Designing an antibody Fv against a HutD-family protein

The target was a HutD-family protein from Sphingomonadaceae: MSVTQIIRAGDCPEVAWKNGGGTTREIAVFPPGASMDDFLWRLSMARVERAGAFSTFAGIDRVLAVLDGVLHLSGPALDVRLGGASAPYAFDGSAAVTGEPVDGPVLDLNAMGRRGACHIVMQRLRAGDVAPSRGAGFLVALEAQQLGNSMLERWDCARMDGPLHVMGPSILVQFVQGV

The starting Fv, numbered sequentially along each chain, was: VH: QVQLPESGPRLVKPSETLSLTCSVSGESIISEDLIITWIRQHPGKGLEWIGNIFGNLYSVYSPSLKTRLTISIDTSKNQFYLRLNSATAADTAVYYCARLSVNRNTSGGYHRLMDVWGQGTTVTVSS VL: DIVMTQSPLSLPVTPGEPASISCRSSQSLLNSDGNTRLDWYLQKPGQSPQLLIYLVSNRASGVPDRFSGSGSGTYFTLKISRVEAEDVGVYYCMQNRIFQLTFGQGTKVEIK

Backbone model:
Amino acid sequence: MSVTQIIRAGDCPEVAWKNGGGTTREIAVFPPGASMDDFLWRLSMARVERAGAFSTFAGIDRVLAVLDGVLHLSGPALDVRLGGASAPYAFDGSAAVTGEPVDGPVLDLNAMGRRGACHIVMQRLRAGDVAPSRGAGFLVALEAQQLGNSMLERWDCARMDGPLHVMGPSILVQFVQGV
Amino acid sequence: QVQLPESGPRLVKPSETLSLTCSVSGESIISEDLIITWIRQHPGKGLEWIGNIFGNLYSVYSPSLKTRLTISIDTSKNQFYLRLNSATAADTAVYYCARLSVNRNTSGGYHRLMDVWGQGTTVTVSS
Amino acid sequence: DIVMTQSPLSLPVTPGEPASISCRSSQSLLNSDGNTRLDWYLQKPGQSPQLLIYLVSNRASGVPDRFSGSGSGTYFTLKISRVEAEDVGVYYCMQNRIFQLTFGQGTKVEIK
């Protein structure tokens, strides 16, 4: 089987931000049980309800994809609008970035990786694509879809252990050993 | 039960590569949770962390050694390796490998402990 | 970098007397999970280091209860209520809040 774990979005605890502007769900972290201070890589979903500054992380690369809604990212070095069709957007974790939902709440997918230890691949896929297996890999379902003998609901994730045939719109995330 | 003997040459000439092996017994090194840590101790001095390898996939190195240091694994031999290029007299030390294990037996908290150490191997860098 | 500073660096003791070692970090060791990531190690003469105390105050398996740890934030203390001859060696504090592990300079405990 090319999947070692199904991670149900509803089973991930939602943690409110201090400023009340949204919530975060941790999907996976490495090493297991690592905190925001000592992870090598982390995959999370965030619900952004109001404009707010992102936390900064020295020495961390970030890649963000919007799952639902439109998010305006702005800061001294960047100014972009991202929606559900936008390519995943890479930026330095130490960058000063504000995220603002444009037309209602936004759900986004965040991959963070420690520079030098790993690098991040994030890619949108469609039904019929083959998701390759490299490093620690995840497939995030954008719609309900079959995966082997399991059904993924919208936003559920599969931890990969080999290539997968994608049955619906999805995002592939890979944390690959760094250079 | 788990043992981590270090081995390698005791004498290394300046500019050559310092190479050490950490042999693991009593535990498989394929586990994602296994973290091997290399620590060194200069003569008469304290302990210095030099690097980790995580789950046989990812390595983190001390900034001062990063450009010369490689930590690697051979799963078929259950061994970890340390290579330090361009050795100098300042690299003379006792080298330890240690297991950084995950522990969850205190109030459900996650933490990592260096609970198993090798006996150490002395490396002298001298012409 | 998180710098760890121990005091004193040398601690001559008489058996049966108490001993106290302090450790200061350049940054808070409070982790985002609520734990404070400060450990203590003992290196007896001619031996490898051994874990003594983890997460500030928890004794490792087999460590006698004459050893205790306390502290928070950036300041920590290891106490030995009554020193025994077997307690000689070098004591190190270590932070484990970030992956770049750092140790204090060591405190050499020896019999007067």

All structures and binding effects here came from computation rather than measurement.

The first variant carried F to S at VH position 54 and L to P at VH position 57, and its predicted affinity decreased. It had no reliable pose. In CDR-H2, F54 had rested against target F30, P31 and L40, and L57 had made a backbone hydrogen bond to target Q177. Serine offers little to a hydrophobic patch and proline constrains the backbone, so either could have hurt.

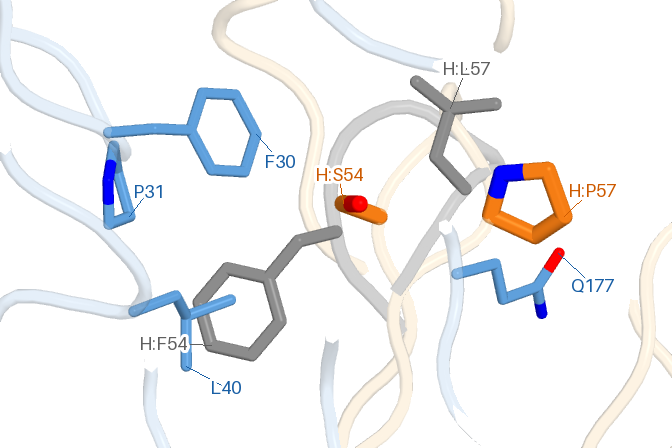
VH F54S and L57P laid onto the incumbent's pose near target F30, P31, L40 and Q177, with old side chains gray, new ones orange and target residues blue. In every panel, a dashed line is a polar contact in that particular model; the discussion ignores those that don't recur across predictions.

The binder was changed by L to V at VL position 30 and F to D at VL position 99. What followed for predicted binding was severe impairment, with no dependable pose. L30 had only grazed target D37, whereas F99, in CDR-L3, had lain against target P31, D38, F39 and L40. Aspartate there would put a negative charge beside an acid and nonpolar groups, a plausible cause.

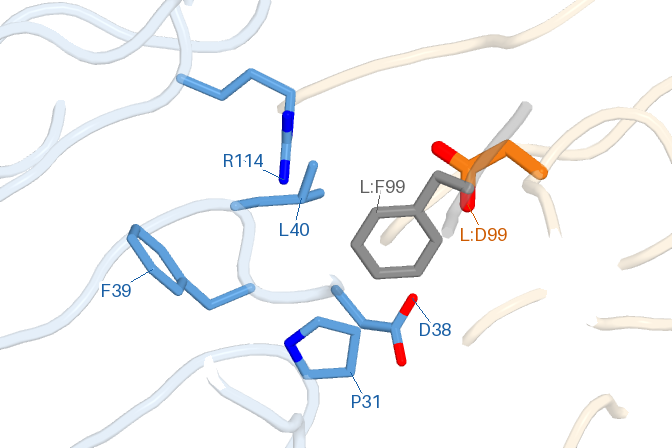
VL F99D with target P31, D38, F39, L40 and R114.

With Y to G at VH position 58 and F to P at VL position 99, the modelled complex seemed far more loosely bound. Y58 had touched target F30, L40, W41, C118 and Q177, hydrogen bonding to W41 and the F175 backbone. Removing both aromatic rings probably cost much buried surface, though the resulting pose was too uncertain to tell.

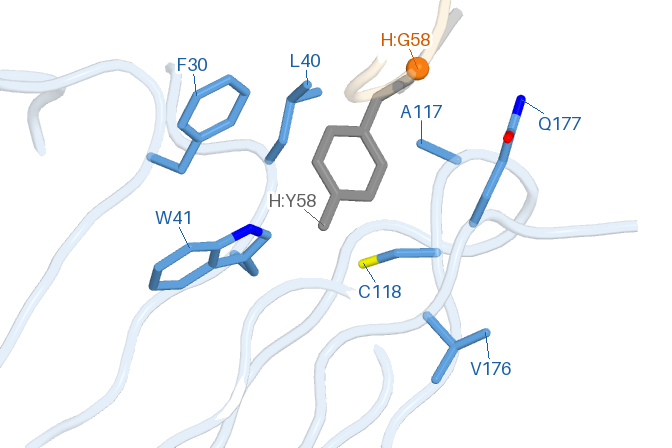
VH Y58G laid onto the incumbent's pose near target F30, L40, W41 and Q177.

Next came I to S at VH position 30 with N to D at VL position 31, giving a much looser predicted binder than the incumbent and no trustworthy pose. I30 had no stable target contact. N31, in CDR-L1, had hydrogen bonded to target S35. Aspartate cannot donate a side-chain hydrogen bond and may have been repelled by nearby target D37.

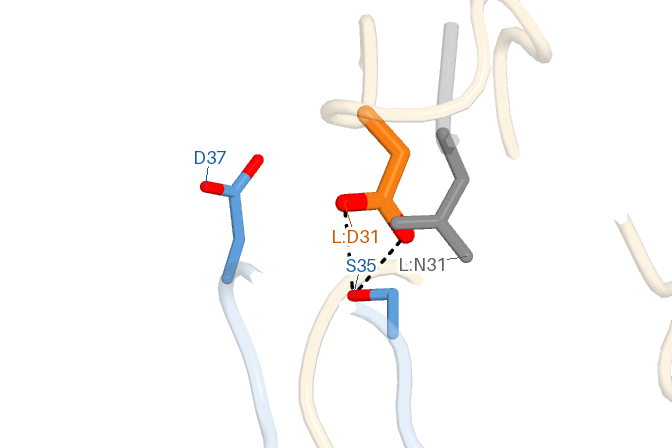
VL N31D with target S35 and D37.

For the variant with G to A at VH position 55 and N to Q at VL position 31, predicted affinity increased. A55 met target F30, where glycine had made no lasting contact. The longer Q31 kept the hydrogen bond to target S35, added one to D38 and lay against D37, as suits a neutral donor among acids. The pose shifted: VL S32 gained a hydrogen bond to target D37, VH Y58 traded target F30 and C118 for G116 and A117, and VH L57 lost its bond to target Q177. Neither edit could be credited alone, and both were carried forward in the new incumbent.

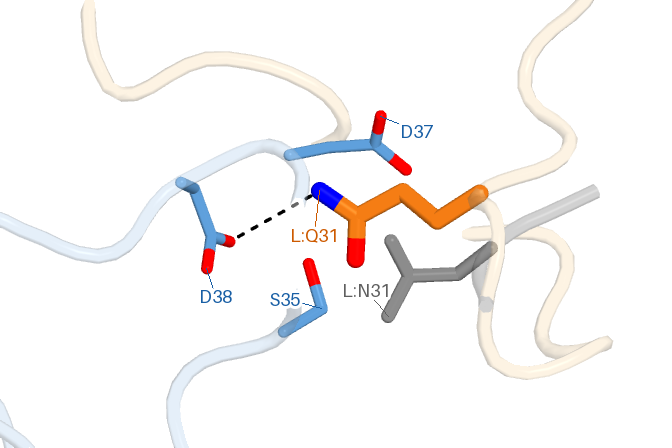
VL N31Q with target S35, D37 and D38.

The incumbent was changed by F to Y at VH position 54 and R to K at VH position 104. The computed result was a large impairment of binding, without a credible pose. R104, in CDR-H3, had only brushed target G33. Tyrosine may have pushed a hydroxyl into the nonpolar patch of target F30, P31 and L40, where it would lack a partner.

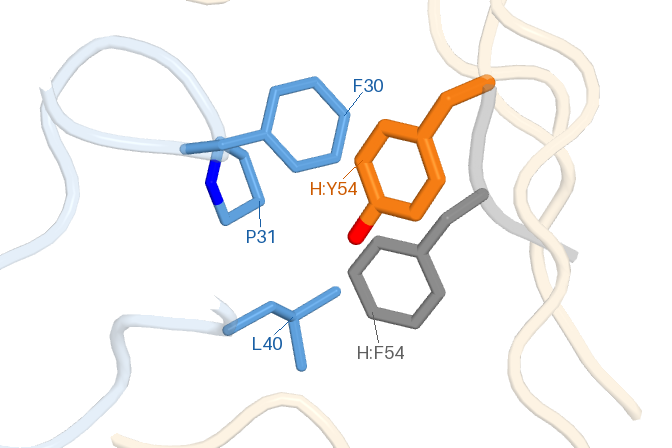
VH F54Y with target F30, P31 and L40.

With Y to F at VH position 110 and S to Y at VL position 32, the complex seemed much more loosely bound in the prediction, and its arrangement was uncertain. Y110, in CDR-H3, had covered target P32, G33 and A34, and VL S32 had hydrogen bonded to target D37. Phenylalanine retains the ring, so crowding at the small serine's site was one possible explanation.

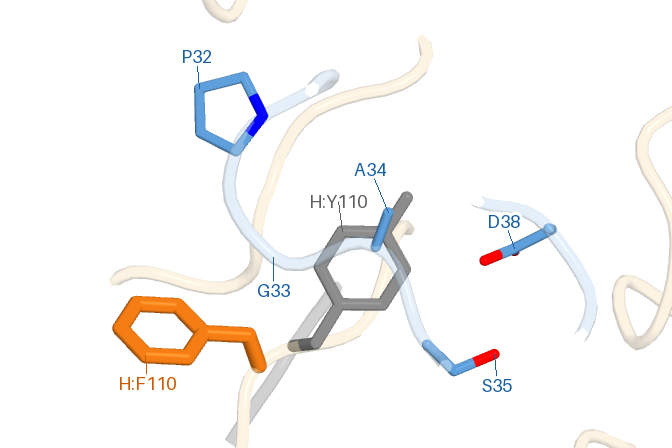
VH Y110F with target P32, G33, A34, S35 and D38.

Under evaluation next were Y to S at VH position 58, Y to Q at VH position 110 and F to Y at VL position 99. This was a far looser predicted binder than the incumbent, with no reliable placement. The rings of Y58, on target L40, G116 and A117, and Y110, on target P32 to A34, gave way to smaller polar groups, presumably reducing packing. F99, now against target D38, gained a hydroxyl of unknown effect.

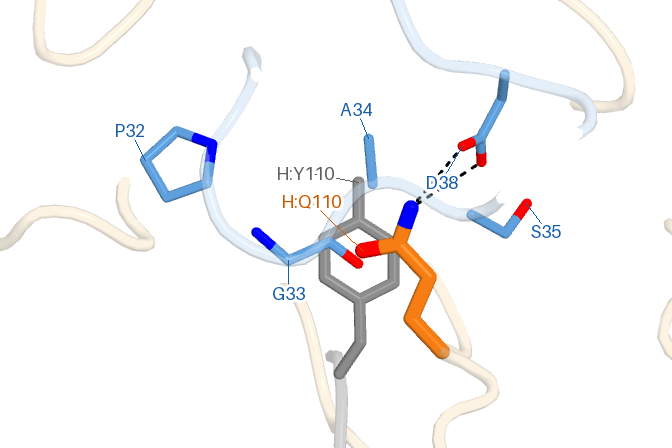
VH Y110Q with target P32, G33, A34, S35 and D38.

For the variant with Y to M at VH position 110, Q to H at VL position 31 and D to S at VL position 33, predicted affinity decreased sharply. M110 still covered target P32 and G33 but missed A34. H31 kept the hydrogen bond to target S35 but lost the bond to D38 and the contact with D37. VL S33 gave up the aspartate's contact with target S35. New hydrogen bonds from VL S32 to target S35 and the M36 backbone apparently did not compensate.

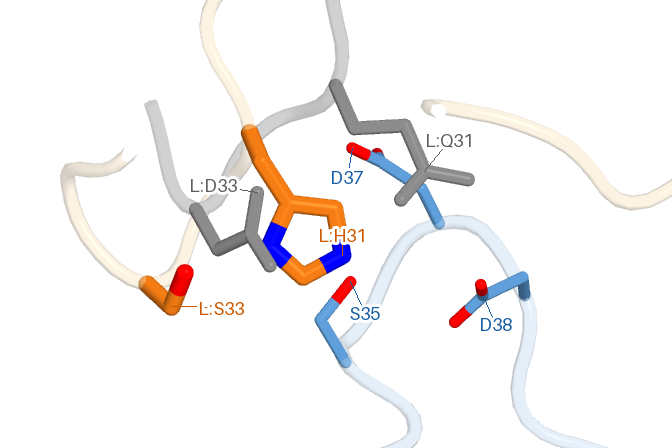
VL Q31H and D33S with target S35, D37 and D38.

The binder was changed in VH by Y to L at position 58, R to Y at position 104 and Y to E at position 110. Predicted binding was heavily impaired, and no clear pose emerged. Leucine shortened the reach toward target L40, tyrosine removed a positive charge near target G33, and glutamate added a negative one near target D38. Poorer packing and charge repulsion were both plausible.

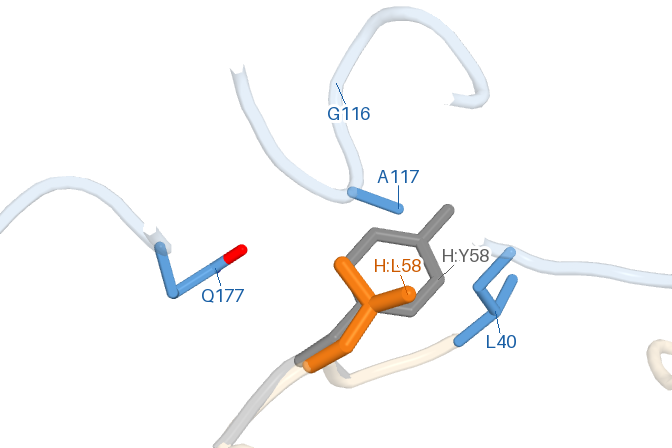
VH Y58L laid onto the incumbent's pose near target L40, G116, A117 and Q177.

With D to S at position 33, F to Y at position 54 and Y to E at position 110, all in VH, the modelled complex seemed far more loosely bound and lacked a dependable pose. D33, in CDR-H1, had touched target P32. The other two edits had each appeared in a poor variant already, so the ring contacts along target F30 to A34 looked sensitive, although none was tested alone.

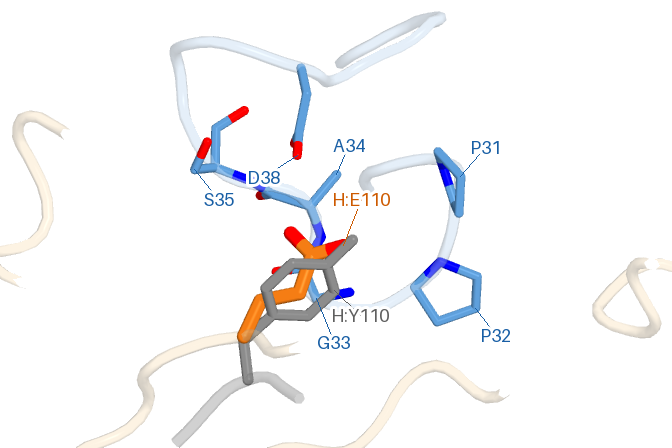
VH Y110E laid onto the incumbent's pose near target P31 to S35 and D38.

The next variant combined Y to N at VH position 58, Y to K at VH position 110 and R to N at VL position 97. It was a much looser predicted binder than the incumbent and could not be placed reliably. R97 had only lightly touched target D37 and D38, but its charge complemented them. Lysine near those acids did not rescue the variant, perhaps because both tyrosines' packing was gone.

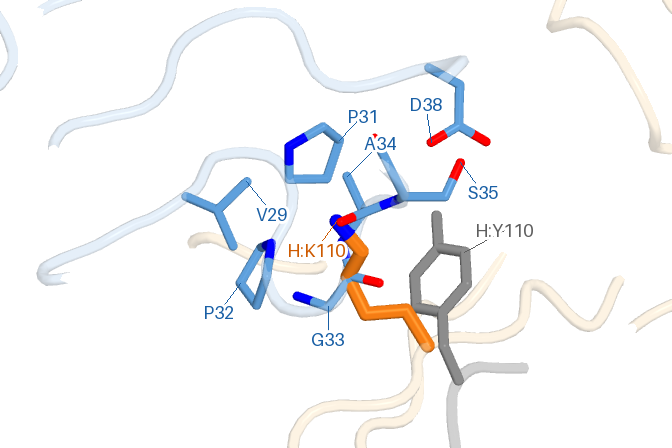
VH Y110K laid onto the incumbent's pose near target V29, P32, G33, A34 and D38.

For the VH variant with L to K at position 57, Y to V at position 58 and R to P at position 104, predicted affinity decreased greatly, leaving no credible pose. L57 and R104 had made only glancing contacts, with target Q177 and G33 respectively. Valine was possibly too short to replace tyrosine against target L40, and proline may have distorted CDR-H3.

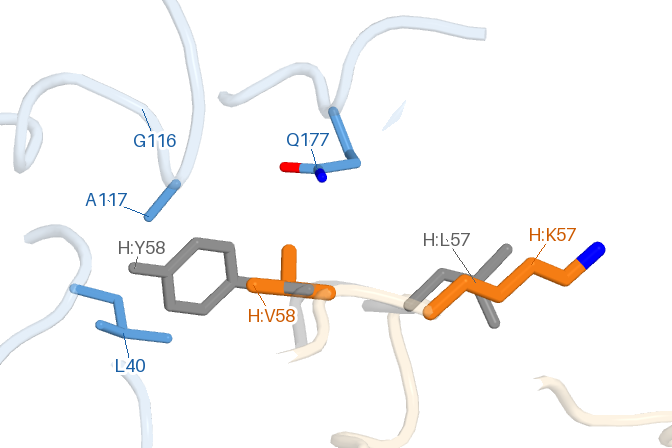
VH Y58V and L57K laid onto the incumbent's pose near target L40, G116, A117 and Q177.

The binder was changed by Y to L at VH position 58 and Y to N at VH position 110. The prediction was again severe impairment, with an unresolved pose. Only the tyrosines facing target L40 and P32 to A34 had changed, so at least one mattered. Hydrophobicity alone at 58, or a small amide at 110, was apparently insufficient.

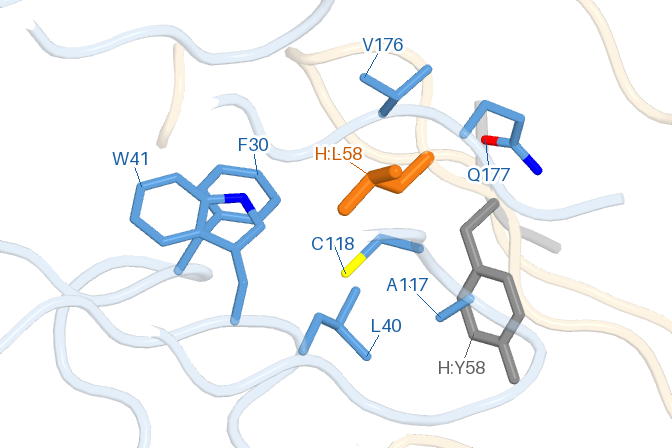
VH Y58L with target F30, L40, W41, A117 and Q177.

With F to S at VH position 54, A to P at VH position 55 and F to I at VL position 99, the predicted complex seemed much more loosely bound, with no trustworthy pose. F54 and A55 had both met target F30, and F99 had met target D38. Losing both rings probably weakened packing, while proline may have reshaped CDR-H2.

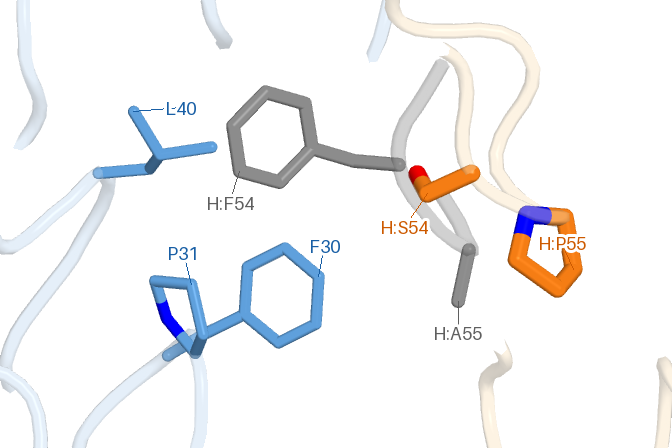
VH F54S and A55P laid onto the incumbent's pose near target F30, P31 and L40.

Evaluated next were L to V at VH position 57, S to A at VL position 32 and R to S at VL position 97. The result was a far looser predicted binder than the incumbent, of uncertain pose. L57 had scarcely reached target Q177. The VL edits removed a hydroxyl that bonded to target D37 and a positive charge beside it, suggesting that this acid needed polar partners.

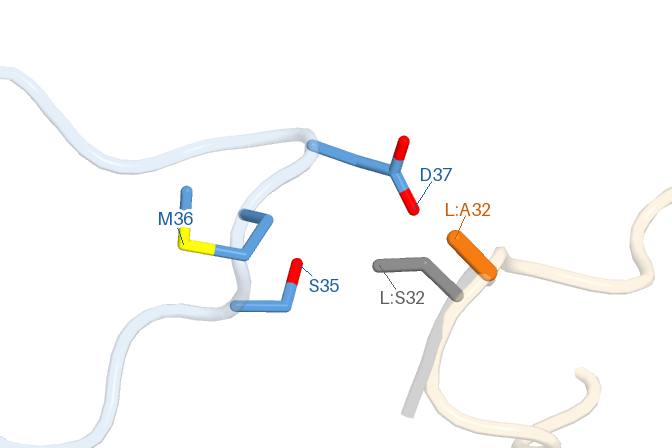
VL S32A laid onto the incumbent's pose near target S35, M36 and D37.

For the VH variant with L to A at position 57, Y to R at position 58 and S to T at position 59, predicted affinity increased greatly. R58 lay against target F30 and L40, where tyrosine had met L40, G116 and A117. Arginine's long chain and flat end can pack on such surfaces, perhaps doing what the shorter replacements could not. A57 lost leucine's slight touch on target Q177, and position 59 still made no stable contact. The pose shifted: VH I35 and F54 gained target P32, F54 left target L40, and VH E32 exchanged packing on target F30 and P32 for R159. The three edits shared the credit and were all carried forward.

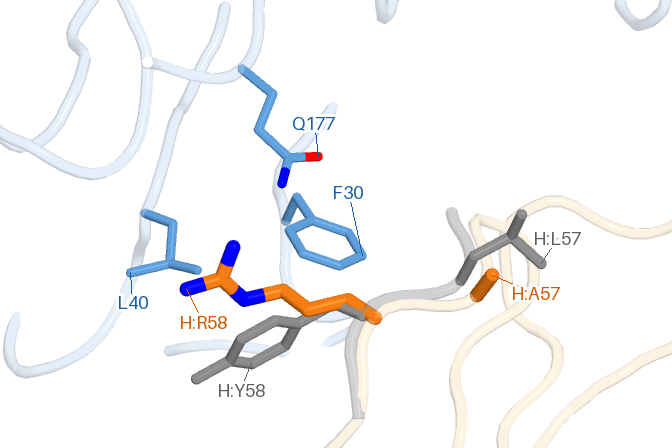
VH Y58R and L57A near target F30, L40 and Q177, with the preceding binder laid onto this variant's pose.

That variant was the best overall, with a confidently modelled interface and far better predicted binding than the start. It carried VH A55, A57, R58 and T59 together with VL Q31: VH: QVQLPESGPRLVKPSETLSLTCSVSGESIISEDLIITWIRQHPGKGLEWIGNIFANARTVYSPSLKTRLTISIDTSKNQFYLRLNSATAADTAVYYCARLSVNRNTSGGYHRLMDVWGQGTTVTVSS VL: DIVMTQSPLSLPVTPGEPASISCRSSQSLLQSDGNTRLDWYLQKPGQSPQLLIYLVSNRASGVPDRFSGSGSGTYFTLKISRVEAEDVGVYYCMQNRIFQLTFGQGTKVEIK

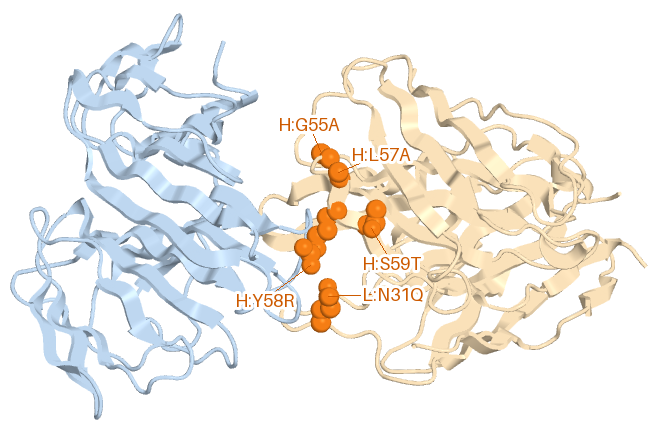
The whole final complex, with the target pale blue, the binder pale orange and side chains that differ from the start as orange spheres.

The predictions favored broad packing over target F30, P31, P32 and L40. In the final model, VH F54 and R58 covered this patch, supported by VH I35, N56 and V102 and by VL F99. They favored phenylalanine at VH 54 and VL 99, and a long side chain with a flat end at VH 58, accompanied by small residues at VH 55 and 57. VH Y110 lay on target E26, V29 and G33 and hydrogen bonded to E26, and every variant replacing it fared worse.

Around that patch, the predictions favored complementary charges and hydrogen bond donors. VL Q31 bonded to target S35 and D38, VL S32 to target D37, and VH R112 to the target G33 backbone. Salt bridges joined VL R97 to target D37, VH R104 to target E26, and VH E32 to target R159.

They disfavored variants that put acids near target D37 and D38, removed the polar partners of those residues, shortened VH 58 or introduced proline into the contact loops. Because every variant combined edits, these preferences were inferences about groups of changes, and a harmless edit could have been hidden by a damaging companion.